Mutating a minibinder against a Vagococcus acetyltransferase

Target, a Vagococcus acetyltransferase (possibly one domain of the protein): MKRATKEQGNQIFELYKTLINSQANLEPYFFKEAEQTKKFIKEMIMDELSDFLIVEEGNHVLGFLAIREVTSPEYPMFRKRKSAYILDLVVLPSQRRMGYAKELLESAISWQEERKLEYLELCVLSSNKEAQKLYESIGFEPFSHQMILKN

Starting binder, 94 residues: MRKLSKAELFFRKLTAEAAKKGYDASEFLKYMREKGLKITAEEALEVFDYILDNIEDYVEEYKLTEKEKRRVYGLANSFKFWANMGYFGEGFEL

Predicted complex (target, then binder):
């Protein structure tokens, strides 16, 4: 399991462009091409509860998985739970289908286990069938659905 | 730089105290209630942005260690996560 350093922030920034553009292509009604802020990446790196997990070759980051420890808010209807939340997963398009995304997900499981967190969770667009198949192969199951009525 | 309200200034102070005590975000919520602070999620998130945008001044003011500084980031990001998940409605009081 490899974690991004502060010095790899620019490579993380460039990989976010790939992720955001792919999302915009998949759901252009809701998303457009954009850049993630360097402020967000710095805040993630500074947060002891989060990491960018990476796969790399030499000095090149080929993909990352952004992950964070989350805790149920302190309100009466929530059972007290701590989980690992996968915020983002991206692999360079030229490096896809080489097992790197699965490797990153296995790293996320290790990250979760090290912190003794109770479960892993993520959100995935219903139209992203490829990602859904990958997550199901790891053992993820749907928990809830966000429903849309475009009038 | 806009002027913070009494509640926002109190939240800013309690954030430093929580960081020093090693509280996570759930413990901080309990601490805020214990101190009688009434603040909306929107106000709290705005104060966190002010804190992080001026983090070195904040660290100097409250004499935070590097570890305590990192806890401030953790507290801010935990509240942002809860807001992004829709746990807070508009004008929701913490």
């Amino acid at each position: 399991m490899k974690r991004a350093t502060k010095e790899q922030g620019n490579q993380i920034f460039e990989l976010y462009k790939t992720l955001i553009n792919s999302q915009a292509n998949l759901e252009p009604y809701f998303f457009k091409e954009a850049e993630q802020t360097k402020k967000f990446i710095k805040e993630m790196i500074m947060d002891e509860l989060s990491d960018f997990l990476i796969v790399e070759e030499g000095n090149h980051v080929l993909g990352f998985l952004a992950i964070r420890e989350v805790t149920s808010p302190e309100y009466p209807m929530f059972r007290k739970r701590k989980s690992a939340y996968i915020l983002d997963l991206v692999v360079l398009p030229s490096q896809r289908r080489m097992g790197y995304a699965k490797e990153l997900l296995e790293s996320a499981i290790s990250w979760q286990e090290e912190r003794k967190l109770e479960y892993l969770e993520l959100c995935v667009l219903s139209s992203n069938k490829e990602a859904q198949k990958l997550y199901e192969s790891i053992g993820f199951e749907p928990f809830s659905h966000q429903m849309i009525l475009k009038n | 730089m806009r002027k913070l309200s009494k509640a926002e200034l109190f939240f800013r102070k309690l954030t430093a105290e929580a960081a020093k005590k090693g509280y996570d975000a759930s413990e901080f919520l309990k601490y805020m209630r214990e101190k009688g602070l009434k603040i909306t999620a929107e106000e709290a998130l705005e104060v966190f942005d002010y804190i992080l945008d001026n983090i070195e001044d904040y660290v100097e003011e409250y004499k935070l260690t590097e570890k305590e500084k990192r806890r401030v980031y953790g507290l801010a990001n935990s509240f942002k996560f809860w807001a992004n998940m829709g746990y807070f409605g508009e004008g929701f009081e913490l």

The site on the target combined a helical stretch (Lys39 and Lys42 to Met46), an adjoining loop (Asp47, Glu48, Leu49), a patch of strands (Arg68, Val70, Thr71, Lys82, Tyr85) and another loop (Ser72 to Tyr75, Phe78, Lys80). In the starting design, the binder's fourth helix ran from the helical stretch across the strands, with its third helix alongside near the target's Lys39 and Glu43. Its second helix and C-terminal loop met the target around Glu74 and Tyr75.

All structures and outcomes described here came from computation, and none was measured in an experiment. Each step mutated the template, meaning the best design up to that point, and was judged against it. Mutations always refer to the binder.

1. Y73E, in the fourth helix, was strongly disfavored by the calculation. The binder's Tyr73 had rested against the target's Glu43, Met46 and Asp47, whereas the glutamate variant could not be placed on the target with any certainty. Trading a broad ring for a negative charge beside two acidic residues probably sacrificed packing and added repulsion. The starting design remained the template.

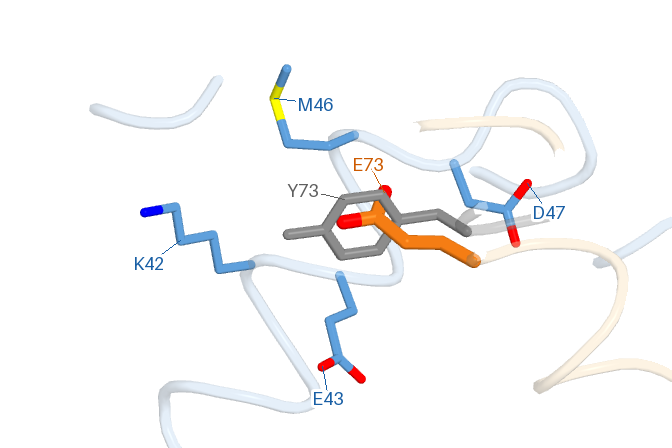
Y73E near the target's Lys42, Glu43, Met46 and Asp47, with the old side chain in gray, the new one in orange and target residues in blue. In every panel, a dashed line is a polar contact in that particular model; the text goes by what most predictions agree on, which may be fewer bonds.

2. With L29Q in the second helix and M85Q in the fourth, the modelled interface improved. The binder's Leu29 had leaned on the target's Tyr75; Gln29 hydrogen-bonded to that tyrosine and to the backbone of Glu74, against which it also packed. Position 85 only grazed the target's Tyr85, before and after. On the binder, Ser26 exchanged its hydrogen bond to the target's Ser72 backbone for one to Glu74, Lys30 lost its salt bridge to Glu74, and Phe88 reached Tyr75. An amide plausibly suited the loop's exposed polar groups, although neither mutation was tested alone. Both entered the template.

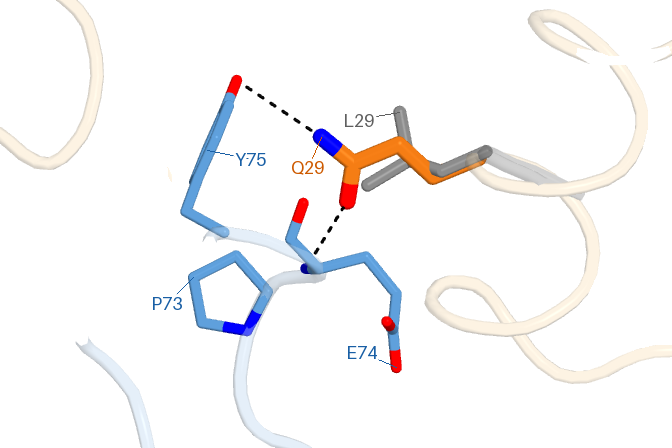
L29Q beside the target's Pro73, Glu74 and Tyr75.

3. Q85N made no appreciable difference to the score. Asparagine, an amide one carbon shorter than glutamine, made the same marginal contact with the target's Tyr85, and elsewhere the binder's Lys69 came to touch the target's Met46. Side-chain length seemed to matter little at this edge of the interface. The template kept Gln85.

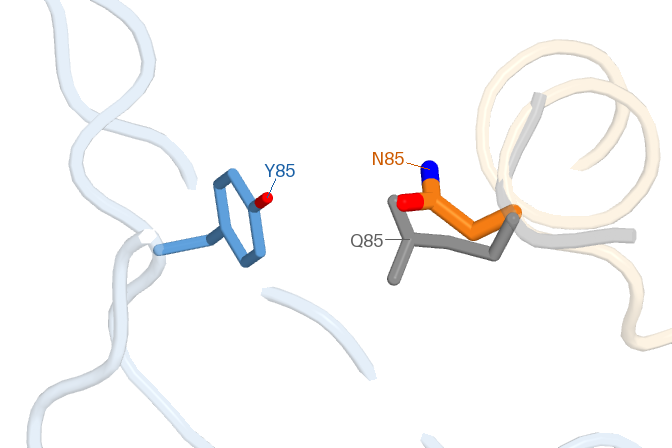
Q85N next to the target's Tyr85.

4. K80R, in the fourth helix, was predicted to be helpful. Like the lysine before it, the binder's Arg80 formed a salt bridge with the target's Glu43 while lying near the positive Lys39. The binder's Lys69 gained contact with the target's Met46, and its Asp53 came near the similarly charged Glu43. Arginine's broad guanidinium group may have engaged the carboxylate better, but the contacts gave no clear explanation. Arg80 was carried forward.

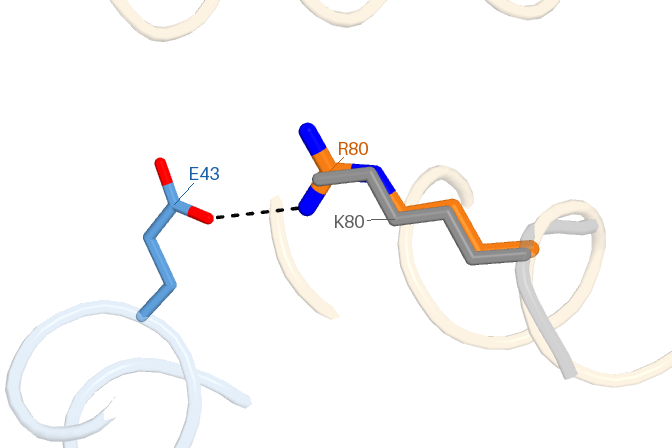
K80R and the target's Glu43.

5. The variant carrying R70A, also in the fourth helix, was inferior by the score. The binder's Arg70 had hydrogen-bonded to the backbone of the target's Ile45 and lain along Met46, whereas alanine touched only Glu48. The binder's Asn77 also stopped packing against the target's Asp47. A methyl group presumably could replace neither the long stem of arginine nor its hydrogen-bonding tip, and the template retained Arg70.

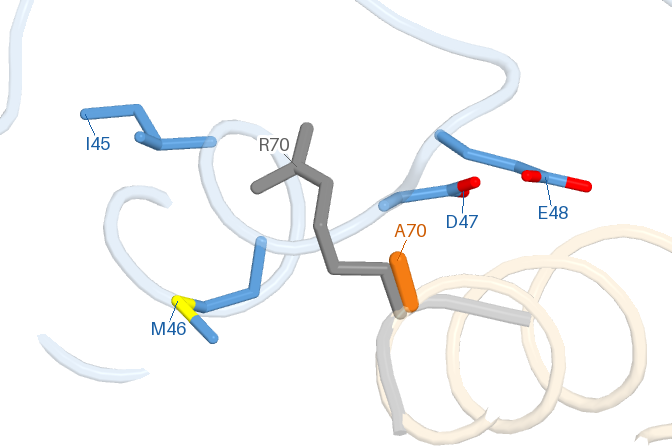
Position 70 in R70A, with the target's Ile45, Met46, Asp47 and Glu48.

6. After S26K in the second helix, the modelled interface deteriorated sharply. The binder's Ser26 had hydrogen-bonded to the target's Glu74 and Lys80. Lysine contacted Thr71 and Glu74, bonded to the Ser72 backbone and formed a salt bridge with Glu74. Farther off, the binder's Asp49 paired with the target's Lys39 but approached Glu43, and its Tyr73 met Lys42. However, the binder's Asp24 lost its salt bridge to the target's Lys82, and Gln29 lost its hold on Glu74. The long side chain apparently made its own contacts at its neighbors' expense, so an added salt bridge was no guarantee of progress. Ser26 stayed.

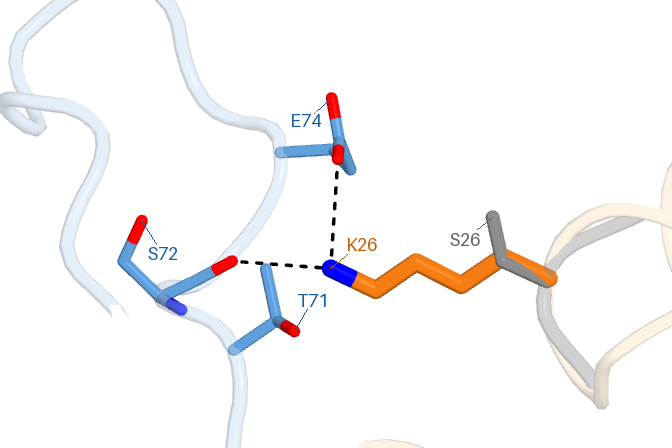
S26K with the target's Thr71, Ser72 and Glu74, the old binder overlaid on the new pose.

7. D24A, in the loop before the second helix, was combined with Y73K, and the calculation heavily disfavored the pair. No reliable arrangement of the complex emerged. Alanine removed the charge that had paired with the target's Lys82, and lysine removed the ring that had covered Glu43, Met46 and Asp47. The two effects could not be separated. Taken with step 1, the result was consistent with position 73 needing aromatic surface more than either charge. Neither mutation was kept.

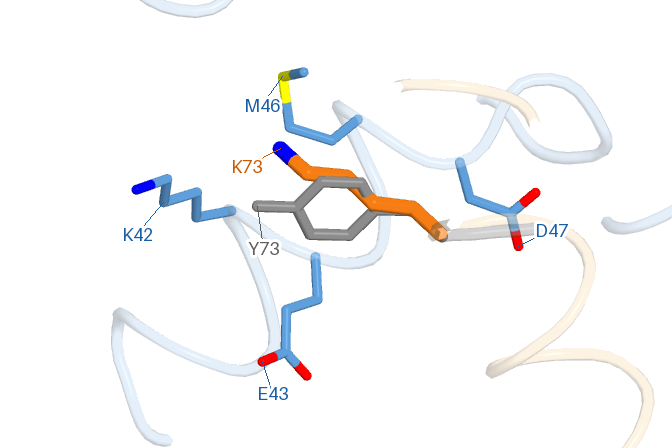
Y73K among the target's Lys42, Glu43, Met46 and Asp47, with the variant superimposed on the earlier design's pose.

8. F92Q, in the C-terminal loop, proved superior by the score. Both phenylalanine and glutamine lay against the target's Tyr75, so the contacts did not account for the gain. Possibly a polar side chain was more comfortable near the end of the chain while still offering enough surface to the tyrosine. The template took on Gln92.

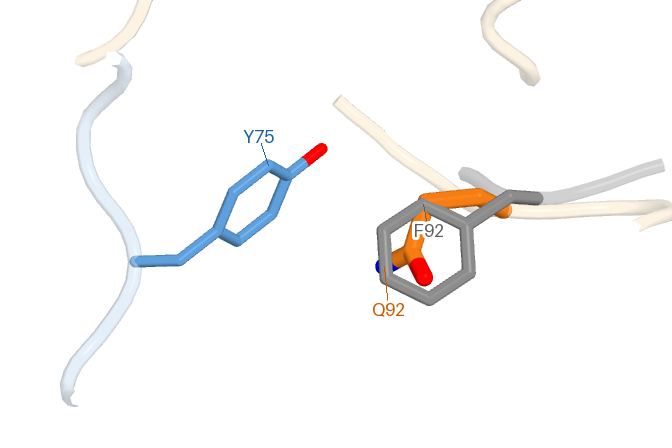
F92Q alongside the target's Tyr75.

9. Y87R, in the same loop, was predicted to be very harmful. Arginine still reached the target's Pro73 and Phe78, the two partners of the binder's Tyr87. The difference may have lain in the quality of that contact: a flat aromatic ring fits well against proline and phenylalanine, while a flexible, charged chain is costly to shield from water. Tyr87 was retained.

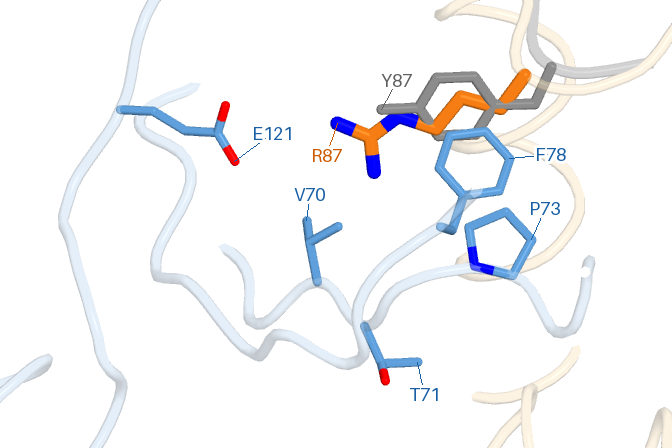
Y87R amid the target's Val70, Thr71, Pro73, Phe78 and Glu121.

10. Together, R33K in the second helix and Y87M were disfavored by the calculation. The binder's Lys33 preserved the hydrogen bond that Arg33 had made to the backbone of the target's Glu74, but it no longer packed against that residue, and neither did the binder's Lys30. Met87 maintained contact with the target's Pro73 and Phe78. Either mutation could have been responsible, although a preference for a ring at position 87 would fit both this step and step 9. The template was unchanged.

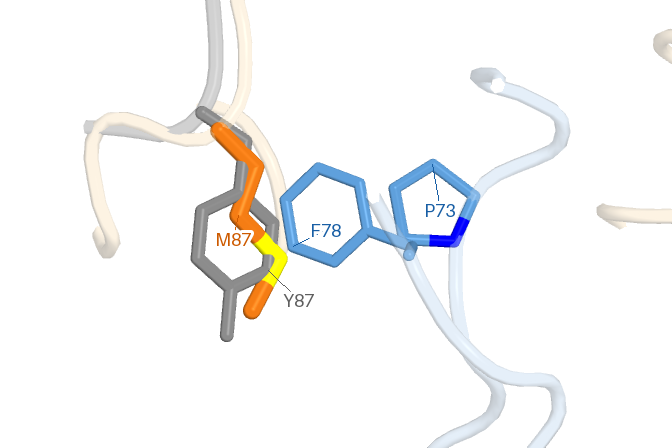
Y87M facing the target's Pro73 and Phe78.

11. S26A with L52A, in the third helix, gave a design that was inferior by the score. The binder's Ala26 touched the target's Glu74 but lacked the hydroxyl with which serine had bonded to it, and the binder's Arg33 lost its packing there too. Position 52 merely brushed the target's Glu43, as leucine or as alanine. The missing hydrogen bond was a plausible cause, though Leu52 might also have supported the binder's own fold. Both mutations were dropped.

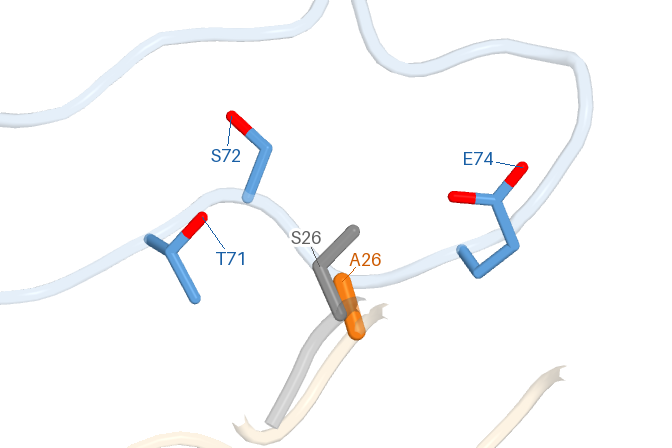
S26A near the target's Thr71, Ser72 and Glu74.

12. F81H, in the fourth helix, was predicted to be harmless, with no real gain either. Histidine sat against the target's Val70 and Tyr85 just as phenylalanine had. This strand surface seemed to accept a smaller, more polar ring. The template kept Phe81 at this step.

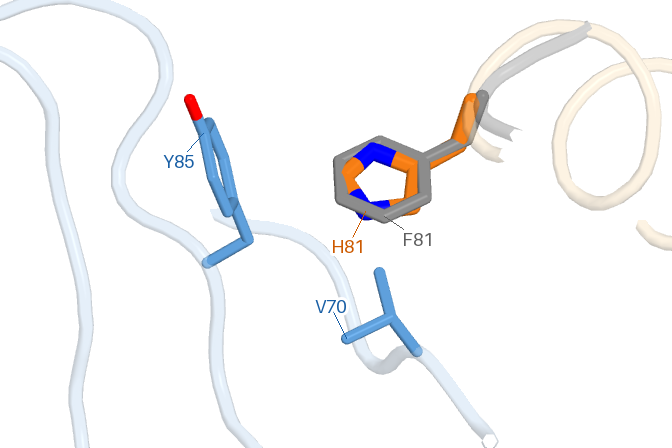
F81H against the target's Val70 and Tyr85.

13. When L52K was paired with G74R in the fourth helix, the modelled interface deteriorated severely. The calculation found no dependable placement for the binder. Its Leu52 had been at the fringe of the target's Glu43, while its Gly74 had come close enough for a backbone hydrogen bond to the target's Arg68. An arginine there could have crowded the interface and repelled Arg68, but the lysine's share of the damage was unknown. Neither mutation went forward.

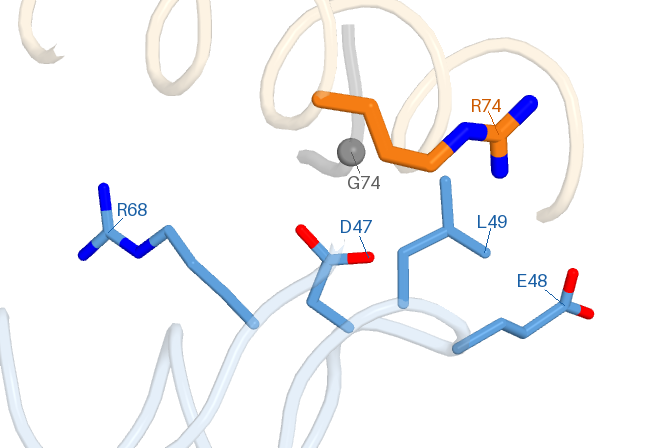
G74R with the target's Asp47, Glu48, Leu49 and Arg68.

14. F88L, in the C-terminal loop, left the score essentially level. Leucine took over phenylalanine's contact with the target's Tyr75, suggesting that a nonpolar side chain sufficed here without being aromatic. Phe88 remained in the template.

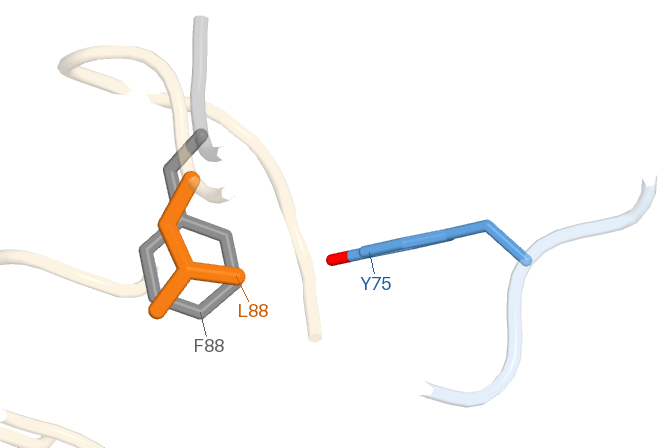
F88L beside the target's Tyr75.

15. The combination of G74A and F81H was favored by the calculation. The binder's Ala74 kept the backbone hydrogen bond to the target's Arg68 and added a contact with Leu49, while His81 again met the target's Val70 and Tyr85. Since F81H alone had been neutral on the same template in step 12, the gain most likely came from alanine. Its methyl group probably filled a small space beside the leucine, and alanine also tends to stabilize a helix better than glycine does. Both mutations joined the template.

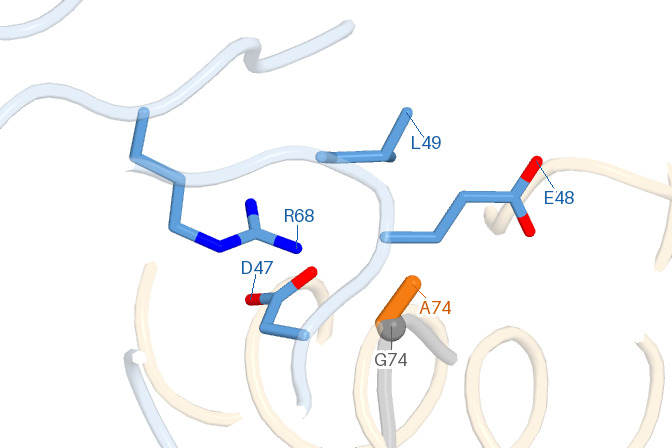
G74A surrounded by the target's Asp47, Glu48, Leu49 and Arg68.

16. R70Y and R71P, adjacent in the fourth helix, were predicted to be highly harmful. The binder's Arg70 had hydrogen-bonded to the backbones of the target's Ile45 and Glu48 and rested on Met46 and Glu48; tyrosine kept only the Met46 contact. The binder's Arg71 had formed a salt bridge with Glu48, whereas proline found no lasting partner. The binder shifted, and its Ser26 and Lys30 no longer packed against the target's Glu74. Lost polar bonds and a helix distorted by proline may both have contributed. The template kept both arginines.

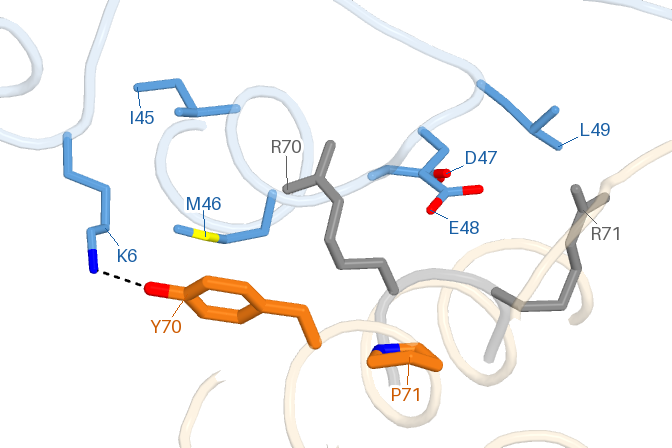
R70Y and R71P with the target's Lys6, Ile45, Met46, Asp47, Glu48 and Leu49.

17. K67E with R80L, both in the fourth helix, was far inferior by the score. The position of this variant on the target was too uncertain to assign contacts. The binder's Lys67 had only skimmed the target's Glu48, but glutamate would bring a like charge toward it, and leucine could not reproduce the salt bridge from Arg80 to the target's Glu43. Both mutations removed positive charge opposite acidic residues, which may explain the result without singling out either. Neither was adopted.

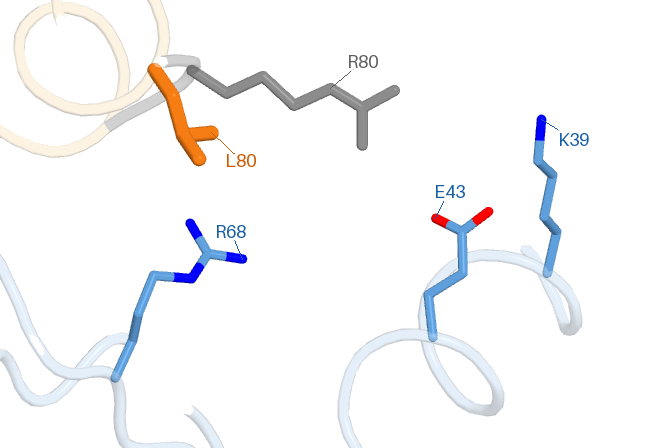
R80L near the target's Lys39, Glu43 and Arg68.

The best design overall was the template from step 15, carrying L29Q, G74A, K80R, F81H, M85Q and F92Q. It was far superior to the starting binder by the score, and its interface was predicted with confidence.

Final binder: MRKLSKAELFFRKLTAEAAKKGYDASEFQKYMREKGLKITAEEALEVFDYILDNIEDYVEEYKLTEKEKRRVYALANSFRHWANQGYFGEGQEL

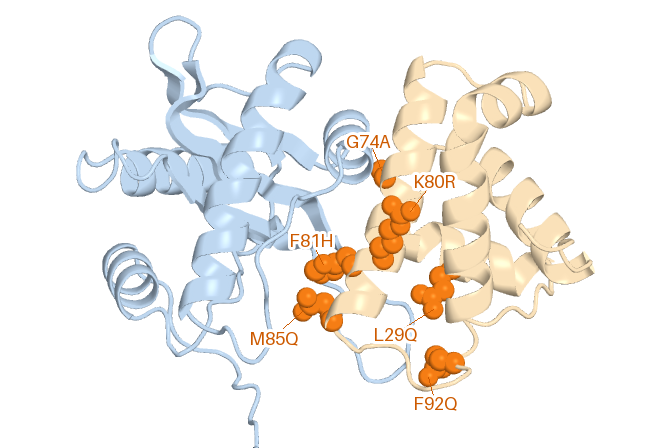
The whole final complex, with the target in pale blue, the binder in pale orange and the side chains that differ from the start as orange spheres.

The predictions favored a binder anchored by its fourth helix. Tyr73 covered the target's Glu43, Met46 and Asp47, Arg70 bonded to the Ile45 backbone, and Arg71 and Arg80 paired with the target's Glu48 and Glu43. At binder position 74, a small alanine suited the space by the target's Leu49 and Arg68, and at position 81 either phenylalanine or histidine served. The binder's Asn77, Ser78 and Trp82 hydrogen-bonded to the target but were never varied.

Around the target's Glu74 and Tyr75, the calculation preferred designs with a small hydroxyl at binder position 26, glutamine at 29 and 92, and arginine at 33, with Tyr87 against the target's Pro73 and Phe78 and Asp24 opposite its Lys82. Binder positions 85 and 88 tolerated conservative changes. The predictions argued against a charge in place of Tyr73 or Tyr87, lysine at 26 and alanine at 70. Less certainly, because these came in pairs, they also argued against bulk at 74, proline within the fourth helix and loss of positive charge facing the target's Glu43 and Glu48.